The surface covered by the binder, a nanobody, lay on acylphosphatase from Synechococcus sp. and consisted of two helical stretches and the loops beside them. Small alanine side chains sat there among larger polar and aromatic ones, and the loops offered backbone groups for hydrogen bonding. All structures and binding effects described here were predicted by computation, and none was measured.

Target sequence: MSDRVRVHVWIRGRVQGVGFRAHTEAMALHAGVQGWVRNLRDGRVEAVFEGSPAAVEAMLRWCQQGSPGSVVEAIEQRSEPPEGLPTFEIRPTV

Starting nanobody: DVQLQESGGGLVQAGGSLRLSCAASGSISSFLIVGWWRQAPGKEREFVARIIEGEDTRLADSVKGRFTISIDSAENTLALQMNRLKPEDTAVYYCFAIDRGPYWGQGTQVTVSS

Predicted structure:
Amino acid sequence: MSDRVRVHVWIRGRVQGVGFRAHTEAMALHAGVQGWVRNLRDGRVEAVFEGSPAAVEAMLRWCQQGSPGSVVEAIEQRSEPPEGLPTFEIRPTV
Amino acid sequence: DVQLQESGGGLVQAGGSLRLSCAASGSISSFLIVGWWRQAPGKEREFVARIIEGEDTRLADSVKGRFTISIDSAENTLALQMNRLKPEDTAVYYCFAIDRGPYWGQGTQVTVSS
């Protein structure tokens, strides 16, 4: 039985220019999470995490603190049906 | 500042066992994720095993059934028990721990002779 969840997040705060995307990618690799992360031109970071419930929960907890030097002020999240993403990647800013 | 120190590496014959330990300057059980990666000569680093919040474990397919990862709270160490070792397990093994950013150990050499 596949025990896979997908959570979509929007992260506000001092989260750009502080290594947030690179750390998110590293976290996903270590937790075994697929998905993506990108900067938004309005200053937020947007990400999608797919994986086991435990691994995705770890990603969400990490996002509440973020990379060293970041200040996470708020996270909006939405559960979505899993897509079956094969990897974790950094996507272009939009 | 978190300091991680691996130990327990060495030379072992194929089919043998080794137990690696990783000591942390802080509490190893307080990290969100702890685990092991390895790097063989001329290859990219390869995931070996990790534990999320001291409970949820994952091992790479190549080591399932042979390796076990655990936390020893009394000794404040992360352990990797490696059984039925093969020459292809030869690598430098790195401990890692994560709270906000990742921390890495210096690595310990494991060499498995045929």

Residues are numbered sequentially along each chain, not by an antibody scheme. Each variant was made from the parent, the best design up to that point, and compared with it.

The first variant combined I33Y in CDR1 with R100Y in CDR3. Binder Ile33 had rested against target Met27, His30 and Ala31. Binder Arg100 had hydrogen-bonded through its backbone to target Trp62, bonded to the backbone of Gln65, Gly66, Ser67 and Ser70, and leaned on Gln65 and Pro68. The modelled interface deteriorated sharply, and no reliable pose emerged. Tyrosine may have been too bulky at 33 or unable to replace arginine's hydrogen bonds at 100, but this variant could not separate the two.

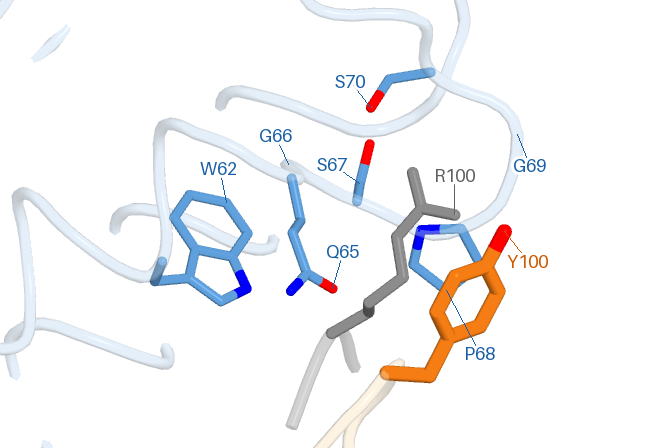
R100Y, laid onto the parent's pose, beside target Trp62 and Gln65 to Ser70, with the old side chain gray, the new one orange and target residues blue. Each close-up shows one of several predicted models, with close polar atoms joined by dashes; some don't hold up in repeat predictions, and the text doesn't count them.

I33P and I98V altered two binder isoleucines that both touched target Met27 and His30, with Ile33 also reaching Ala31. This variant was a poorer predicted binder and could not be placed on the target with confidence. Proline removes a backbone hydrogen-bond donor and may have distorted the end of CDR1, while valine shortened a contact from CDR3. Neither mutation was kept.

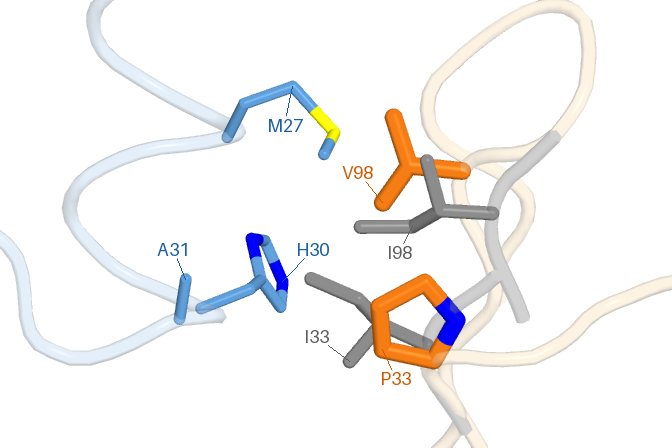
I33P and I98V, laid onto the parent's pose, with target Met27, His30 and Ala31.

E53L replaced a CDR2 glutamate that had lain against target Arg61 and formed a salt bridge with it. The mutation was predicted to boost binding and entered the parent. Leu53 contacted target Ala54, Glu57, Ala58 and Arg61, suggesting that alanine methyl groups and the hydrocarbon stems of charged residues made a patch better served by nonpolar packing than by an exposed ion pair. Nearby, binder Leu32 shifted from target Ala58 to Arg61, and binder Ile52 lost target Ala31. Binder Arg50 traded its hydrogen bond to the Ala31 backbone for packing against target His30 and Ala31.

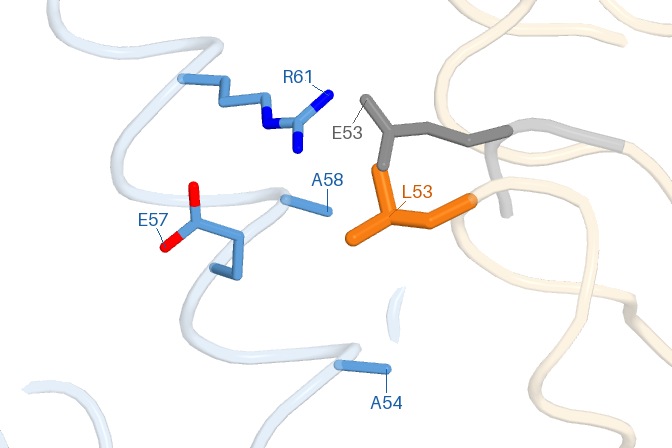
E53L with target Ala54, Glu57, Ala58 and Arg61.

L53E with R100Y changed that leucine on the target helix, along with the binder arginine bonded to target Trp62 and the backbone of Gln65 to Ser67. Predicted binding diminished greatly, and the pose was uncertain. The variant amounted to the starting nanobody with only R100Y added, so the loss of a defined pose pointed to that mutation. A guanidinium group can donate hydrogen bonds to several backbone carbonyls at once, which a tyrosine hydroxyl probably could not imitate.

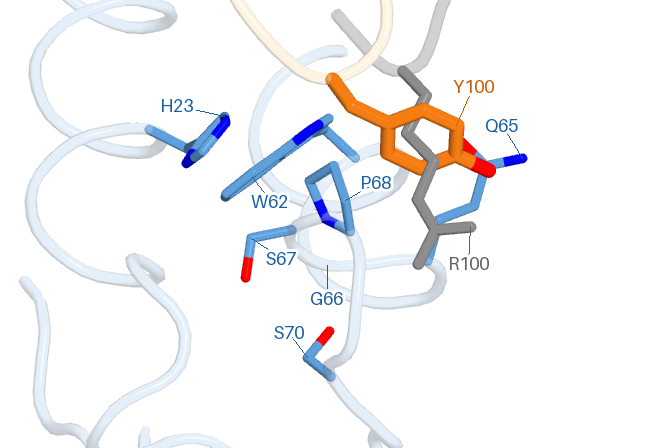
R100Y with target His23, Trp62, Gln65 to Pro68 and Ser70.

R58Q in CDR2 came together with F96D in CDR3. Binder Arg58 had only grazed target Ser52, and binder Phe96 had rested on target His30. The modelled interface improved, and both mutations were carried forward. Gln58 hydrogen-bonded to target Ser52, while Asp96 stayed against His30 and added a hydrogen bond to it. That histidine also gained contact with binder Pro102 and lost it with framework Trp37. Giving a hydroxyl and an imidazole their own polar partners plausibly helped, although neither mutation could be credited alone.

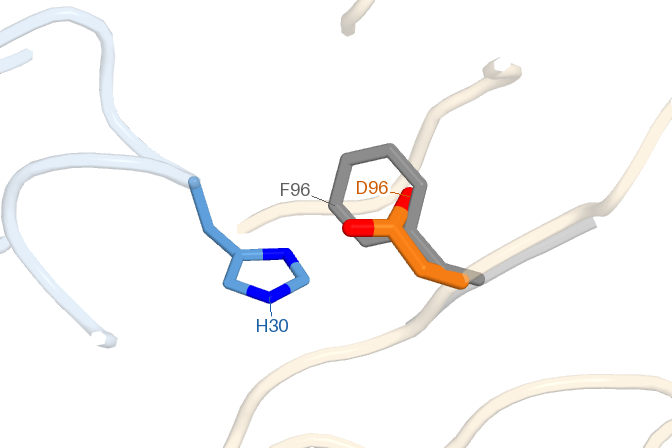
F96D with target His30.

R100T put a short side chain in place of the binder arginine that bonded to target Trp62 and the backbone of Gln65, Gly66 and Ser67. Predicted binding was essentially unchanged, and the parent kept its arginine. Thr100 preserved the backbone hydrogen bond to Trp62 but made none to the loop. Those loop bonds therefore seemed dispensable, and tyrosine's trouble here was more likely its bulky ring than the missing guanidinium.

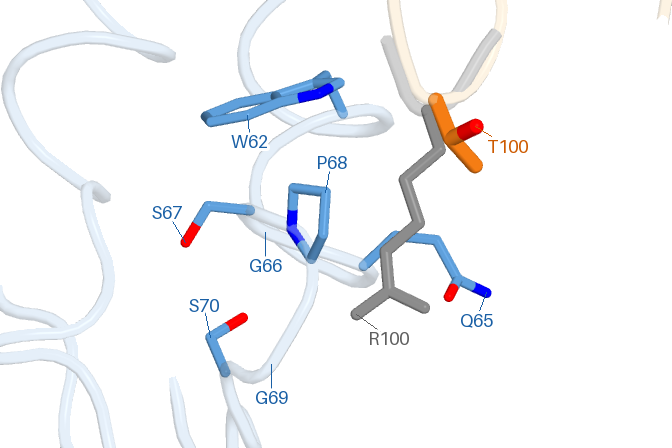
R100T with target Trp62 and the loop from Gln65 to Ser70.

D56M and D96G removed two binder aspartates. Asp56 in CDR2 had hydrogen-bonded to target Ser52 and touched Ala54, while Asp96 had been bonded to target His30. The result was a far poorer predicted binder with no dependable pose. Glycine had no side chain to offer the histidine and may have loosened the base of CDR3, though methionine's share of the loss remained unknown.

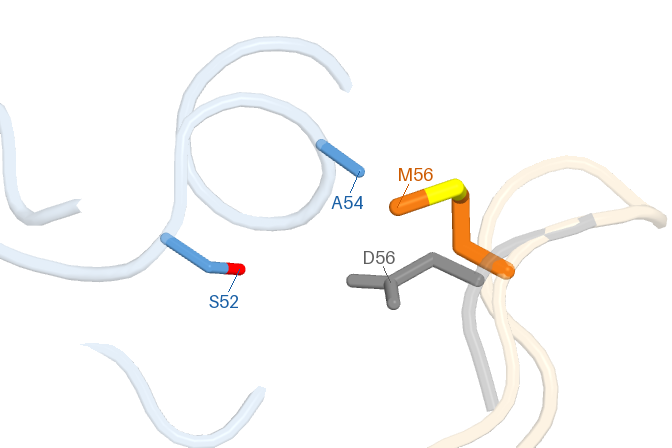
D56M with target Ser52 and Ala54.

R50H changed a CDR2 arginine that, in this parent, hydrogen-bonded to the backbone of target Leu29 and His30 and lay against Ala31. On its own, the mutation was predicted to diminish binding severely, leaving the nanobody without a well-defined placement. Carbonyls near the end of a helix suit a long, positively charged donor. Histidine, shorter and mostly neutral, probably could not serve them in the same way.

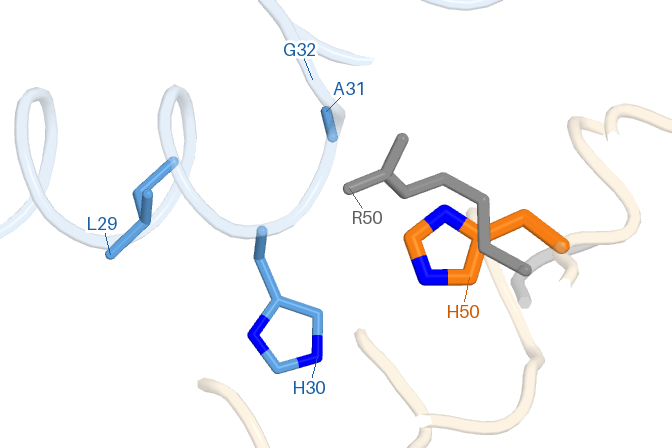
R50H with target Leu29, His30, Ala31 and Gly32.

I52M exchanged the CDR2 isoleucine that sat against target Ala54 and Ala55. The modelled interface deteriorated, and the parent stood. Met52 touched the same alanines, but binder Gln58 lost its hydrogen bond to target Ser52. The longer, more flexible methionine may have disturbed its neighbours without gaining any packing in return.

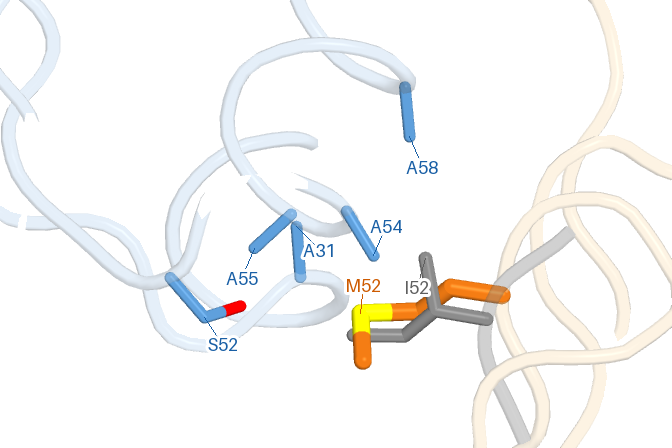
I52M with target Ala31, Ser52, Ala54, Ala55 and Ala58.

R50I and R100Y replaced the binder arginines that engaged target backbone, the first at Leu29 and His30 and the second at Gln65 to Ser67. This was a much poorer predicted binder, and its contacts could not be read reliably. Isoleucine has no side-chain donor for the helix carbonyls, so the result fitted a need for arginine at 50. It was not independent evidence, however, because tyrosine at 100 was already suspect.

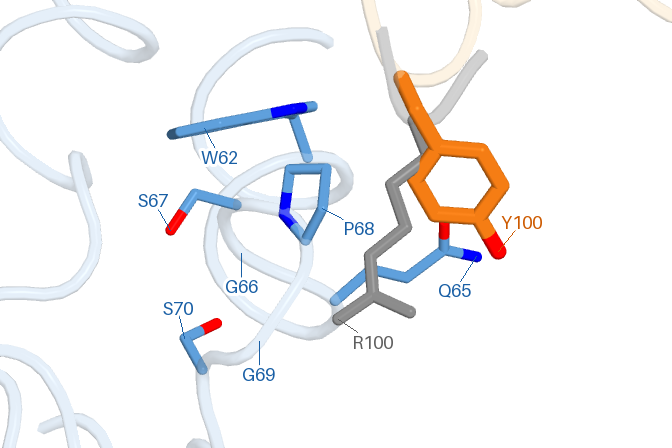
R100Y with target Trp62 and Gln65 to Ser70.

I33Y was next paired with L53N. Binder Ile33 by then touched target Ala31 and Ala58, and binder Leu53 covered target Ala54, Glu57, Ala58 and Arg61. Together the mutations were predicted to diminish binding greatly, and no convincing pose was found. Tyrosine may have crowded the space between the helices, and asparagine put a polar amide on a patch that had favored leucine. Either could have been responsible.

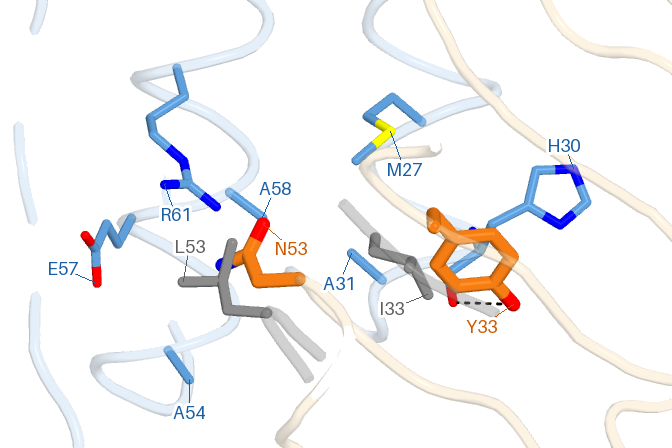
I33Y and L53N with target Met27, His30, Ala31, Ala54, Glu57, Ala58 and Arg61.

G101Y added a side chain at a CDR3 position where glycine had only brushed target Met27. The variant was a better predicted binder and became the parent. Tyr101 lay against target Pro68. Aromatic rings often stack favorably on proline, which likely accounted for the gain. Tyrosine thus appeared to find room at 101 that it had lacked one position earlier.

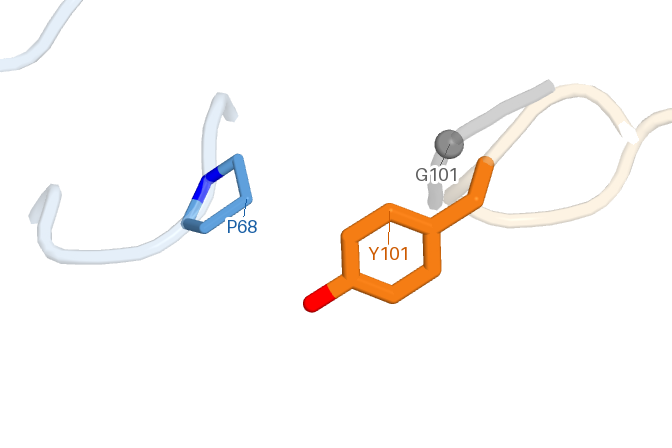
G101Y with target Pro68.

I52L and D56Y both fell in CDR2. Binder Ile52 had contacted target Ala54 and Ala55, while binder Asp56 had touched Ala54 and hydrogen-bonded to target Ser52. The modelled interface improved, and the pair was retained. Leu52 kept both alanines and also reached target Ala31, while Tyr56 stayed on Ala54 without the bond to the serine. Broader nonpolar cover of these alanines may have outweighed that bond, though the two contributions were not separated. Given the methionine result, shape probably mattered at 52 as well as hydrophobicity.

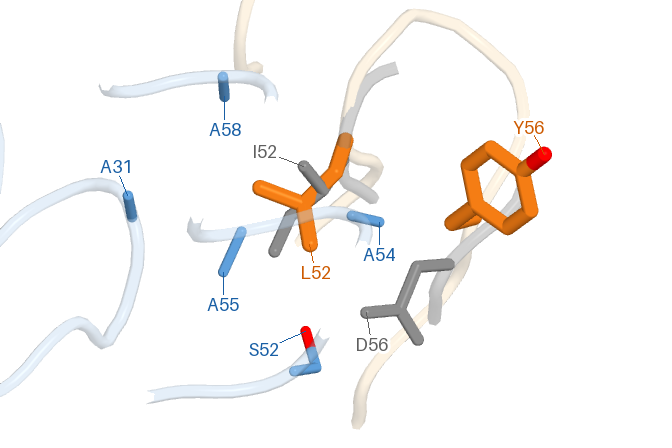
I52L and D56Y with target Ala31, Ser52, Ala54, Ala55 and Ala58.

Y101P replaced the CDR3 tyrosine, which in this parent touched target His23 as well as Pro68. Predicted binding diminished, so the tyrosine stayed. Pro101 made no lasting contact with the target. This supported the idea that the aromatic ring supplied useful packing, although proline's constraint on the loop might also have cost something.

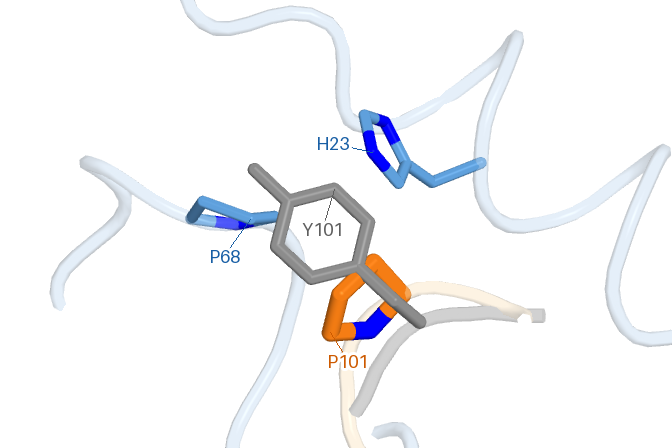
Y101P with target His23 and Pro68.

L53A trimmed the binder leucine that spanned target Ala54, Glu57, Ala58 and Arg61. The modelled interface deteriorated by a wide margin. Ala53 scarcely reached Arg61, and binder Ile33 lost its contact with target Ala58. Being nonpolar was apparently not enough at 53, where the side chain also needed the size to lie across the helix.

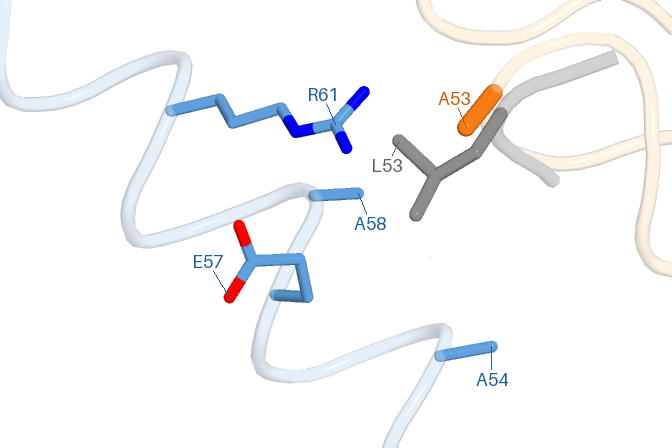
L53A with target Ala54, Glu57, Ala58 and Arg61.

I98V and P102I changed CDR3 where binder Ile98 met target Met27 and His30 and binder Pro102 met His30. The pair was predicted to boost binding and was kept. Val98 held the same partners, while Ile102 extended over target Ala26, Met27 and His30. Binder Trp37 regained His30, and binder Ile33 lost target Ala58. The wider reach of Ile102 was a plausible cause, but no variant isolated it. Valine's acceptance here also suggested that I33P had been the greater problem in the earlier pairing.

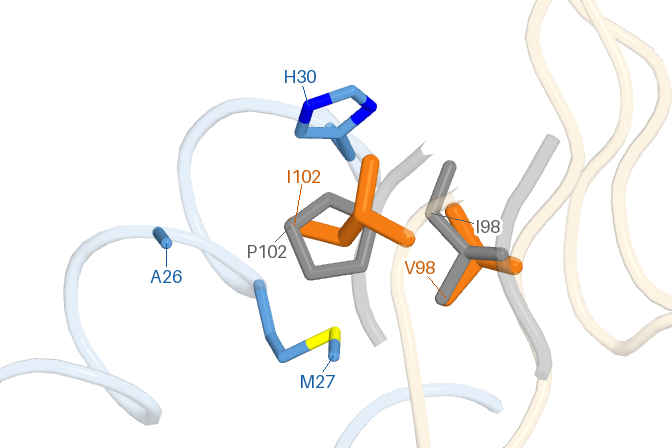
I98V and P102I with target Ala26, Met27 and His30.

That variant was the best overall, a far better predicted binder than the starting nanobody, with a confidently modelled interface. It carried I52L, E53L, D56Y, R58Q, F96D, I98V, G101Y and P102I.

Final nanobody: DVQLQESGGGLVQAGGSLRLSCAASGSISSFLIVGWWRQAPGKEREFVARILLGEYTQLADSVKGRFTISIDSAENTLALQMNRLKPEDTAVYYCDAVDRYIYWGQGTQVTVSS

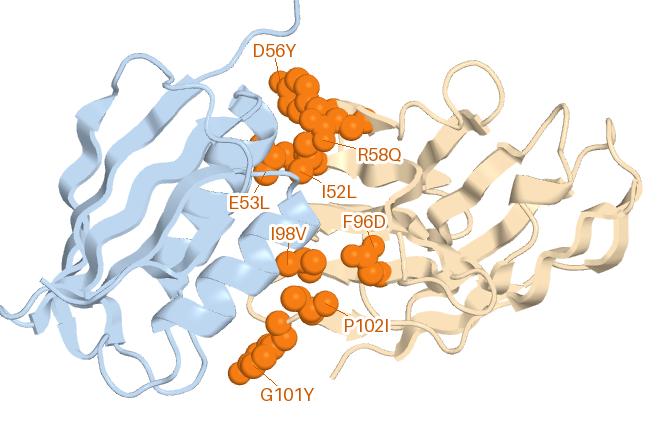
The whole final complex, with the target pale blue, the binder pale orange and side chains that differ from the start as orange spheres.

Taken together, the predictions favored well-fitted nonpolar side chains on both target helices. On the helix running from Ala54 past Arg61, this meant leucine at binder position 53, supported by Leu52 and Tyr56 as a pair. On the helix bearing target Met27 and His30, it meant binder Ile33 and the pair Val98 and Ile102, with framework Trp37 and Trp104 also against the histidine. An aromatic ring at binder position 101 suited target Pro68.

The favored polar contacts came from binder Arg50, bonded to the backbone of target His30, and from the jointly introduced Gln58 and Asp96, bonded to target Ser52 and His30. Binder position 100 accepted arginine or threonine, both of which kept the backbone bond to target Trp62. The predictions argued against histidine at 50, methionine at 52, alanine or glutamate at 53, tyrosine at 100 and proline at 101. Tyrosine or proline at 33, isoleucine at 50, asparagine at 53, methionine at 56 and glycine at 96 appeared only in unfavorable pairs, so the case for avoiding each was less certain.